Binder mutants against translation initiation factor 1A: questions and worked answers

The target is translation initiation factor 1A from Archaea, possibly one domain of it: MAYYKKRKNEPDEEHVRVILPNKNKGEVFGYIERKAGAYRMYVRCADGKVRMCRIPGAKRRRMWIRENDLVIIKPWELEEDTKGDIVHLYTKGQEANLRGRGFLKAFETEI
The parent sequence at the outset is an antibody Fv (H: heavy chain, L: light chain, each numbered sequentially; target residues carry no prefix): VH: DVQLQESGPSLVKPSQTLSLTCSVTGDSITSDWWSWIRKFPGNRLEYMGFVFKSGGVYYNPSLKSRISITRDTSKNQYYLDLNSVTTEDTATYYCANRKLNYWGQGTLVTVSA VL: DIVLTQSPATLSVTPGNSVSLSCRASQSLMELLHWYQQKSHESPRLLIKYANIRESGIPSRFSGSGSGTDFTLSINSVETEDFGMYFCQQSISRPYTFGGGTKLEIK

Structure prediction before any mutation:
């Protein structure tokens, strides 16, 4: 008898994984300022810059982005101050976790 | 429907502290970022600063040494304190949300000896 | 600080005519430029957000255009209720700043 639940080690909702921006790749936190199109939006980033960011094609069916959502932005190598890709979307629970750990202070102080 | 209302003295003497209250109804002040703006005689507007959802603050650098913005989440109010005022601080003071689509009625504060 | 220069300072118009109000920025705002109306003894009222998006409840005779450094507020067929002050405001860089305003008055 195969016991389906014996396939453990699958994460459950109690093991929320909260990834961080990879600083070596230039990734930054950002808050969605407003949508500019179906897959493009202005993002206010933790480094003080506003970027026109896109949802990459591979992620478009899995990202339902709203205003004030917290994301990770990967700036484009060309036009890195003004453009980027949205590479991760946080849930409100993950945002609260990051805020409690002090990772979002750039949005809570002068930039 | 969100409503904001400023309250406080209409006359303040030079060198004193100007203190204003903004009362917010129809939403929790922890749900948005809340601003103070003032309008000088001659129609010049100045964005003074705001309080984040977290309770952190931003101040316009022109006011940084004199301004304090605080809040009381239990009263659903936030406050402006402007220290060491001069006659140049005479203005109509507004509270508003961060996106400036909800404004209080404004209160004229005159700084005069 | 980003300087916003509005022109003209005063615009006299006969109701029914159309007008355009200019806002020029000292550096690029992308589309993060907003327009407000303020009538006598009233608080400012948001008209246009993000250069060209009308706020809910704003009549369709108001429209905005532009990006970067040059922005225009257009009022098609001005009505008597439209007279007052008009301000532009940028939200790209702190401190957020306002233009000096354009007074729209009856001719």
């Amino acid at each position: 008898m195969a016991y389906y639940k014996k396939r453990k080690n699958e994460p459950d909702e109690e093991h929320v994984r909260v990834i961080l921006p990879n600083k070596n790749k230039g990734e930054v936190f950002g808050y969605i300022e407003r949508k500019a199109g179906a897959y493009r939006m202005y993002v206010r980033c933790a480094d003080g810059k506003v970027r026109m960011c896109r949802i990459p094609g591979a992620k478009r069916r899995r990202m339902w982005i709203r205003e004030n959502d917290l994301v990770i932005i990967k700036p484009w190598e060309l036009e890195e101050d003004t453009k980027g890709d949205i590479v991760h979307l946080y849930t409100k629970g993950q945002e609260a976790n990051l805020r409690g750990r002090g990772f979002l202070k750039a949005f809570e102080t002068e930039i | 429907d969100v409503q904001l209302q400023e309250s406080g003295p209409s006359l303040v003497k030079p060198s004193q502290t100007l203190s204003l209250t903004c009362s917010v109804t129809g939403d929790s002040i922890t749900s948005d970022w809340w601003s103070w703006i003032r309008k000088f005689p001659g129609n010049r507007l100045e964005y003074m600063g705001f309080v984040f959802k977290s309770g952190g603050v931003y101040y316009n650098p022109s006011l940084k040494s004199r301004i304090s913005i605080t809040r009381d989440t239990s009263k659903n109010q936030y406050y402006l304190d402007l220290n060491s005022v001069t006659t140049e601080d005479t203005a109509t003071y507004y509270c508003a949300n961060r996106k400036l689509n909800y404004w209080g009625q404004g209160t004229l504060v005159t700084v005069s000896a | 600080d980003i300087v916003l220069t509005q022109s003209p300072a005063t615009l006299s118009v006969t109701p029914g005519n159309s007008v355009s109000l200019s806002c020029r920025a000292s550096q690029s705002l992308m589309e993060l430029l907003h327009w407000y109306q303020q009538k006598s003894h009233e608080s400012p009222r948001l008209l246009i957000k993000y250069a060209n998006i009308r706020e809910s409840g704003i009549p369709s005779r108001f429209s905005g255009s532009g990006s970067g450094t040059d922005f225009t507020l257009s009022i098609n067929s001005v009505e008597t209720e439209d007279f007052g002050m008009y301000f532009c405001q940028q939200s790209i860089s702190r401190p957020y700043t306002f233009g000096g305003g354009t007074k729209l008055e009856i001719k």
Every structure and every binding outcome below is computed, not measured in a laboratory.

1. Should I expect H:F52→N together with L:Y50→H to leave binding to the target intact, or change it?
Result: Change it, for the worse, and by a large predicted margin; the parent sequence stays. H:F52, in the heavy-chain loop CDR-H2, packs against target F107, E108 and T109. L:Y50, in the light-chain loop CDR-L2, hydrogen-bonds to E33 and packs on E33 and R34. The mutant's complex is not modelled reliably, so its new contacts cannot be read. Both replacements give up a large aromatic side chain, a likely cost, but the pair does not show which one matters more.

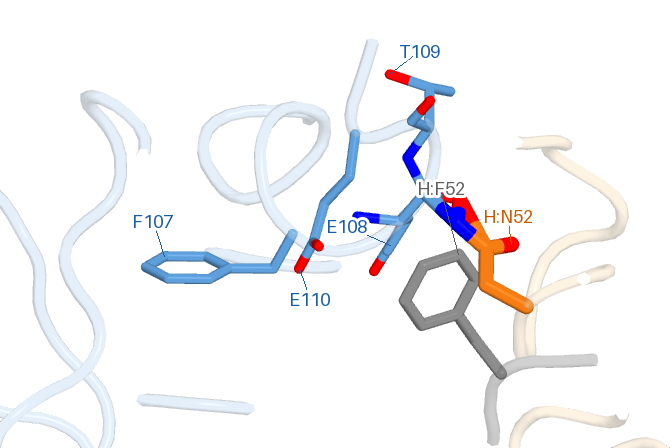
Close-up of H:F52→N near target F107, E108, T109 and E110, with the old side chain in gray, the new one in orange and the target's residues in blue. In every panel, a dashed line is a polar contact in that particular model; the discussion ignores those that don't recur across predictions.

2. When comparing with the parent sequence, could you kindly tell me if the mutant with H:K99→P and L:M30→F has improved binding to the target?
Result: No, predicted binding has declined, and greatly; the parent sequence is kept. H:K99, in CDR-H3, forms a salt bridge with target E67, while L:M30, in CDR-L1, packs on Y42, V50 and T82. No trustworthy placement emerges for the mutant. Proline has no charge to offer E67, which may be part of the loss, but the phenylalanine arrives at the same time and its share is unknown.

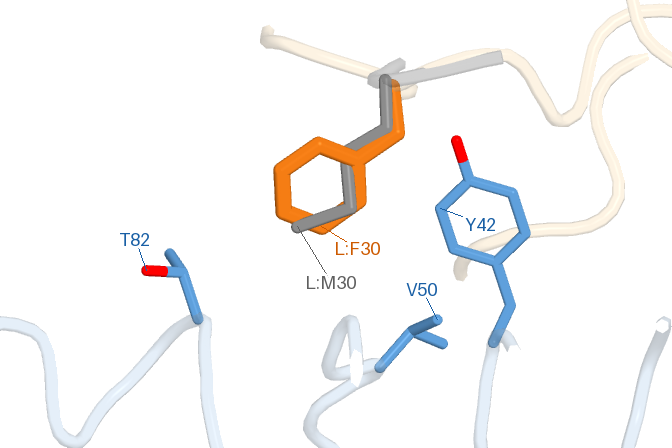
Close-up of L:M30→F near target Y42, V50 and T82.

3. Is the L:R94→I mutant predicted to bind the target more strongly?
Result: No, it appears to bind far more weakly, and the parent sequence stands. L:R94 sits in CDR-L3 and only brushes target T109, E110 and I111. With isoleucine there, the model no longer settles on a dependable complex. Isoleucine lacks arginine's positive charge, which may have suited nearby E110, yet such light contacts do not fully account for so large a drop.

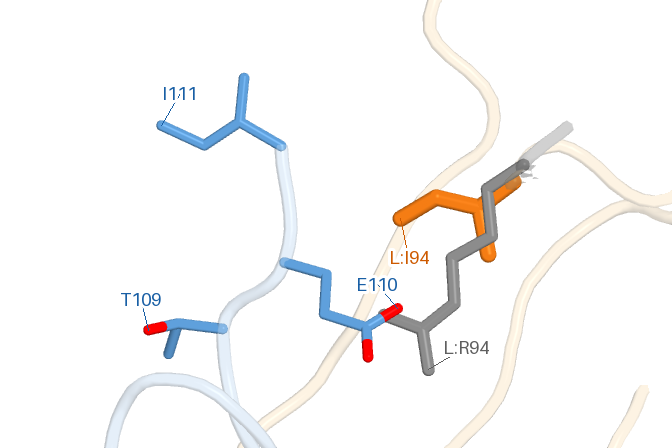
Close-up of L:R94→I near target T109, E110 and I111.

4. Is predicted binding to the target preserved in the H:W33→F mutant?
Result: Yes, essentially preserved, though not improved, so the parent sequence carries on. H:W33 is in CDR-H1 and has no lasting contact with the target in this pose; nor does the phenylalanine. Elsewhere, H:S54 gains a hydrogen bond to E108 and L:R94 now packs on I111, without a visible benefit overall. Trading one aromatic side chain for a smaller one probably matters little where neither meets the target.

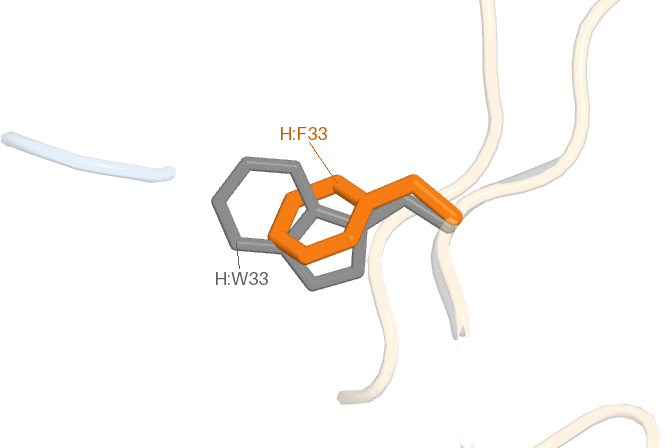
Close-up of H:W33→F, with no target residue close enough to be drawn.

5. Would you be able to tell me whether H:F52→Y damages the interface between this binder and the target?
Result: No, binding likely holds at about the same predicted level; the parent sequence is unchanged. The tyrosine still packs on target F107 and E108, as the phenylalanine did, but gives up the contact with T109. Tyrosine keeps the aromatic ring and adds a hydroxyl, so the likeliest reading is that the ring does most of the work here.

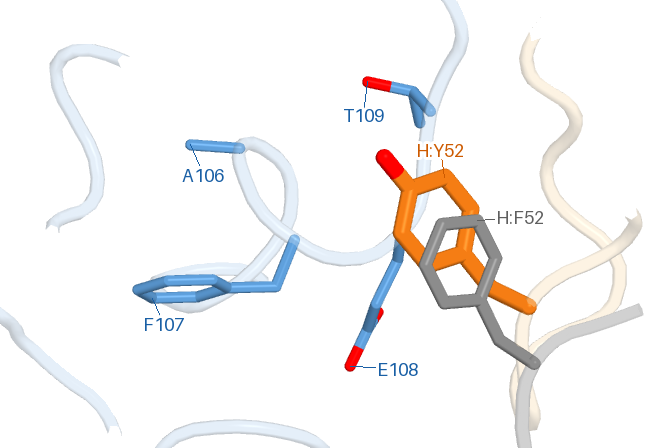
Close-up of H:F52→Y near target A106, F107, E108 and T109.

6. Should I expect H:F52→K with L:M30→I to leave binding to the target intact, or change it?
Result: Change it, much for the worse by prediction; the parent sequence remains. The parent's H:F52 packs on target F107, E108 and T109, and its L:M30 on Y42, V50 and T82. The mutant's modelled complex is too uncertain to supply replacement contacts. Lysine is charged and has no ring to set against F107, a plausible weakness, but the isoleucine cannot be cleared of blame.

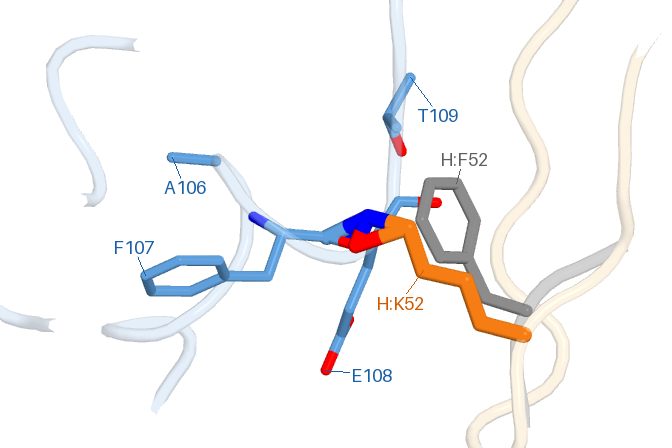
Close-up of H:F52→K near target A106, F107, E108 and T109.

7. When comparing with the parent sequence, could you kindly tell me if the L:Y50→D mutant has improved binding to the target?
Result: No, predicted binding has declined sharply, so the replacement is dropped. L:Y50 hydrogen-bonds to target E33 and packs on E33 and R34. No interface can be read with confidence once aspartate takes its place. Aspartate is small and negatively charged, so it probably loses the packing and meets E33 as a like charge.

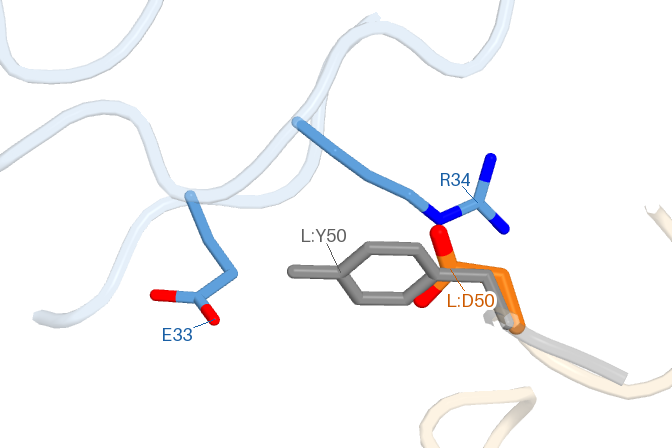
Close-up of L:Y50→D near target E33 and R34.

8. Is the H:Y58→K mutant predicted to bind the target more strongly?
Result: No, it appears to bind more weakly, a plain loss rather than a collapse; the parent sequence stays in place. H:Y58, in CDR-H2, packs on target E110. The lysine makes only a glancing contact with T109 instead. A positive charge might seem welcome beside E110, but no such pairing appears, and the loss of tyrosine's ring is the likelier explanation.

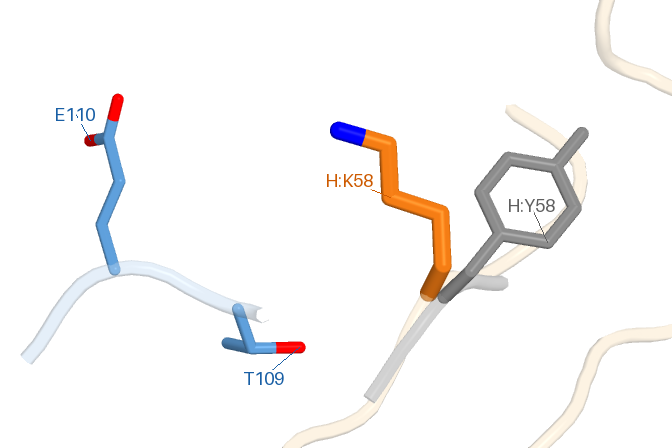
Close-up of H:Y58→K near target T109 and E110.

9. Is predicted binding to the target preserved in the mutant carrying H:F52→L and L:L32→T?
Result: No, it's reduced, and by a wide margin; the parent sequence continues. H:F52 packs on target F107, E108 and T109, and L:L32, in CDR-L1, packs on Y42 and V50. The new complex is not placed with any certainty. Leucine is greasy but not aromatic, and threonine is smaller and more polar than leucine, so either could weaken packing; the trial does not separate them.

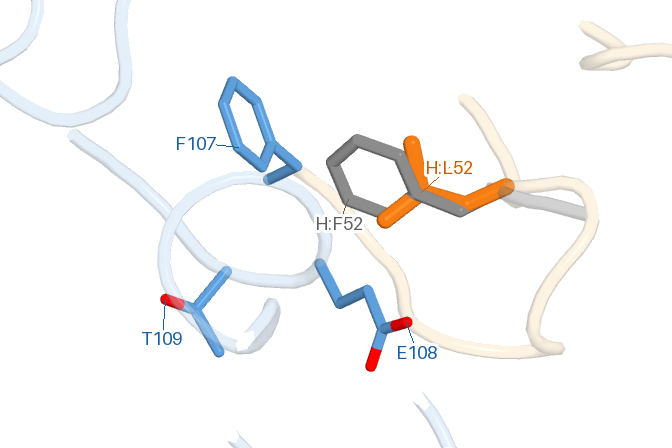
Close-up of H:F52→L, the mutant laid onto the earlier design's pose, near target F107, E108 and T109.

10. Would you be able to tell me whether L:R94→F damages the interface between this binder and the target?
Result: Yes, binding likely suffers, and heavily; the parent sequence is retained. As with isoleucine at this position, the prediction offers no firm pose to examine. The arginine's contacts with target T109, E110 and I111 are slight, but neither a branched nor an aromatic greasy side chain stands in for it. The shared loss is the positive charge, which may be what counts.

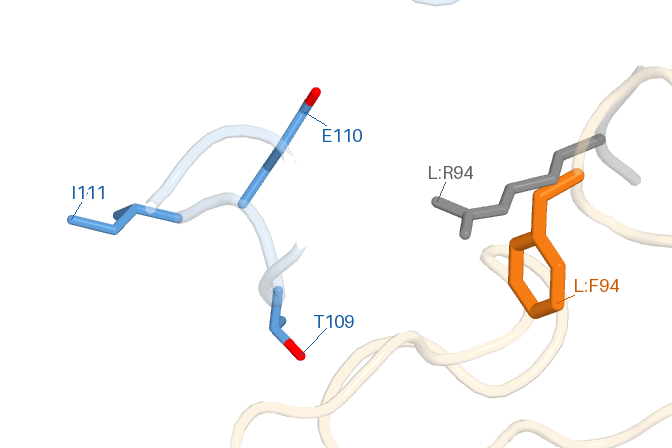
Close-up of L:R94→F near target T109, E110 and I111.

11. Should I expect H:K53→S to leave binding to the target intact, or change it?
Result: Change it, for the better, and by a large predicted margin; this mutant becomes the new parent sequence. H:K53, in CDR-H2, has no settled contact with the target, and the serine merely grazes E95. The gain shows up elsewhere, because the whole pose shifts. H:W33 now packs on Y31 and N68, and H:F52 reaches Y31 while leaving E108; L:M30 lets go of T82. A shorter, uncharged side chain may allow this closer fit, though the contacts do not prove it.

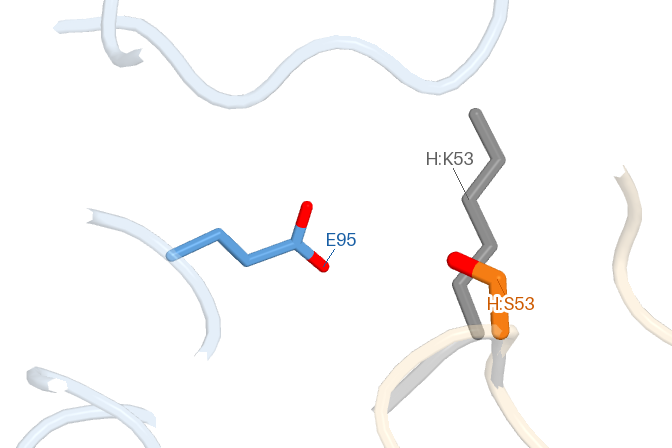
Close-up of H:K53→S near target E95, with the old binder laid onto the new pose.

12. When comparing with the parent sequence, could you kindly tell me if the mutant with H:F52→I and L:E31→M has improved binding to the target?
Result: No, predicted binding has declined by a large amount, and the parent sequence with H:S53 is kept. In that parent, H:F52 packs on target Y31, R99 and F107, and L:E31, in CDR-L1, hydrogen-bonds to Y42. The mutant yields no pose worth interpreting. Isoleucine has no aromatic ring and methionine cannot replace the glutamate's charged group; either loss could hurt, and they are not tested apart.

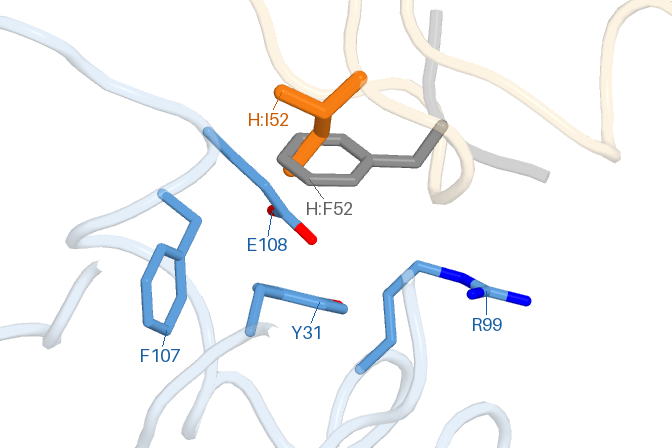
Close-up of H:F52→I near target Y31, R99, F107 and E108.

13. Is the L:L32→F mutant predicted to bind the target more strongly?
Result: Yes, it appears to bind more strongly, a plain gain, and it becomes the parent sequence. The leucine packs on target Y42 and V50; the phenylalanine keeps both and adds E33. In the heavy chain, H:S54 now packs on A96, while H:K99 packs on E67 and hydrogen-bonds to the backbone of E33. The larger aromatic side chain probably covers more of this patch.

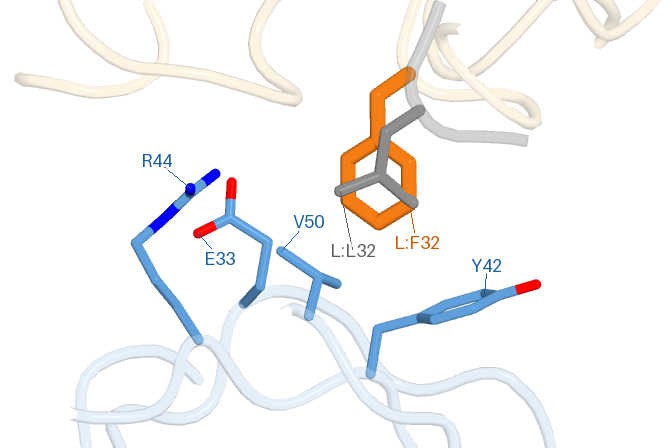
Close-up of L:L32→F near target E33, Y42, R44 and V50.

14. Is predicted binding to the target preserved in the H:F52→N mutant?
Result: No, it's reduced, and severely; the parent sequence with H:S53 and L:F32 stays. This time the asparagine is tested alone. The phenylalanine packs on target Y31, R99 and F107, whereas the asparagine has only faint contact with Y31, E95 and R99. H:R98 starts to pack on N68, but H:K99 stops packing on E67. A small polar side chain is likely a poor substitute for an aromatic one here.

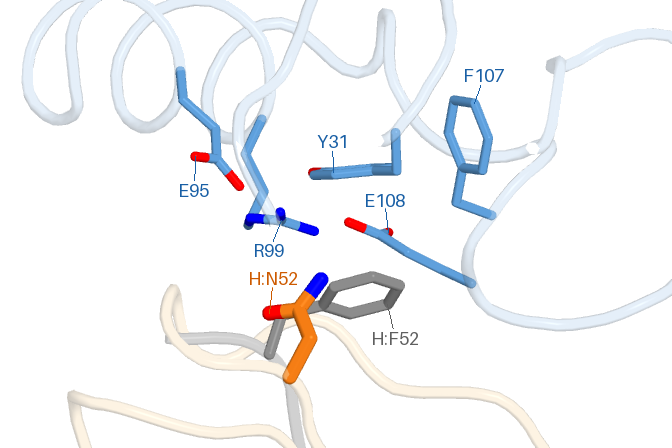
Close-up of H:F52→N near target Y31, E95, R99, F107 and E108.

15. Would you be able to tell me whether H:S54→T plus H:R98→H damages the interface between this binder and the target?
Result: No, it likely benefits binding, by a plain margin, and the double mutant becomes the parent sequence. In CDR-H2, the threonine keeps all of the serine's contacts: hydrogen bonds to target E95 and R99, and packing on E95 and A96. In CDR-H3, H:R98 gives up a salt bridge with E33 and a hydrogen bond to N68, and the histidine finds no stable partner. H:K99 also loses packing on E67, and L:R94 a hydrogen bond to the backbone of F107. The contacts therefore do not explain the gain, nor which replacement brings it.

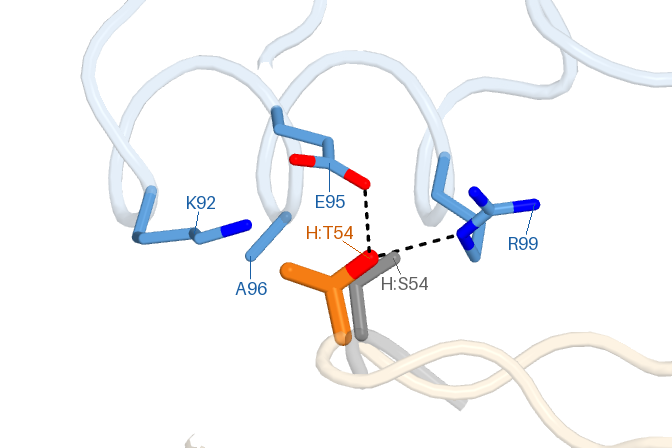
Close-up of H:S54→T near target K92, E95, A96 and R99.

16. Should I expect H:Y58→F to leave binding to the target intact, or change it?
Result: Leave it intact, at about the same predicted level; the parent sequence is not replaced. Since the pose shifted, H:Y58 touches target F107 and T109 only lightly, and the phenylalanine does the same. The two side chains differ by one hydroxyl, which is probably not needed here.

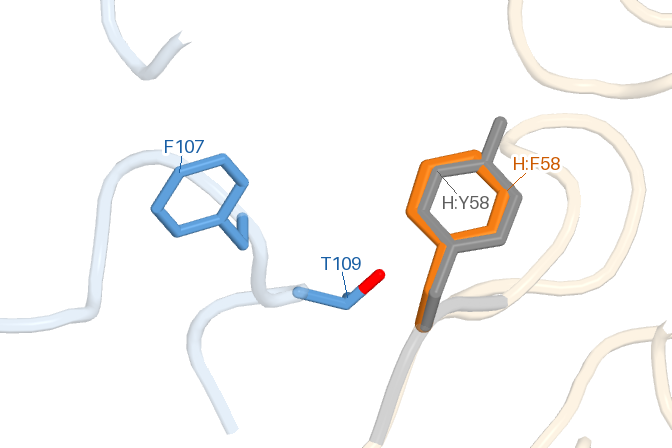
Close-up of H:Y58→F near target F107 and T109.

The best design overall is the parent sequence from question 15, carrying H:K53→S, L:L32→F, H:S54→T and H:R98→H. It is predicted to bind far more strongly than the starting sequence: VH: DVQLQESGPSLVKPSQTLSLTCSVTGDSITSDWWSWIRKFPGNRLEYMGFVFSTGGVYYNPSLKSRISITRDTSKNQYYLDLNSVTTEDTATYYCANHKLNYWGQGTLVTVSA VL: DIVLTQSPATLSVTPGNSVSLSCRASQSLMEFLHWYQQKSHESPRLLIKYANIRESGIPSRFSGSGSGTDFTLSINSVETEDFGMYFCQQSISRPYTFGGGTKLEIK

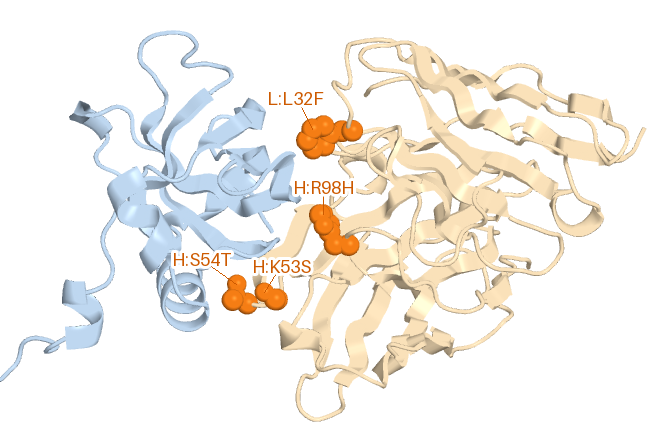
The whole final complex, with the target in pale blue, the binder in pale orange and the side chains that differ from the start as orange spheres.

What does this target want from a binder? The predictions favor an aromatic side chain at H:52, set against target Y31, R99 and F107. Tyrosine matches phenylalanine there, at least before the pose shifts, and asparagine alone fails badly; lysine, leucine and isoleucine also fare badly, but always with a second replacement. At L:32, phenylalanine is favored over leucine against E33, Y42 and V50. At H:58 an aromatic ring serves, with or without its hydroxyl, and lysine does not.

Charge and polarity matter too. H:K99 pairs with E67, and L:Y50 hydrogen-bonds to E33, where an added acid is best avoided. L:R94 is best left as arginine, although its modest contacts, and its closeness to the like-charged R44 in the final model, leave the reason open. At H:53, a small serine is favored over lysine.

Some positions stay unsettled. H:T54 bonds to E95 and R99, but its advantage over serine cannot be separated from that of H:H98. L:M30 and L:E31 both meet Y42, yet each is replaced only in company, so keeping them is the cautious choice, not a proven need.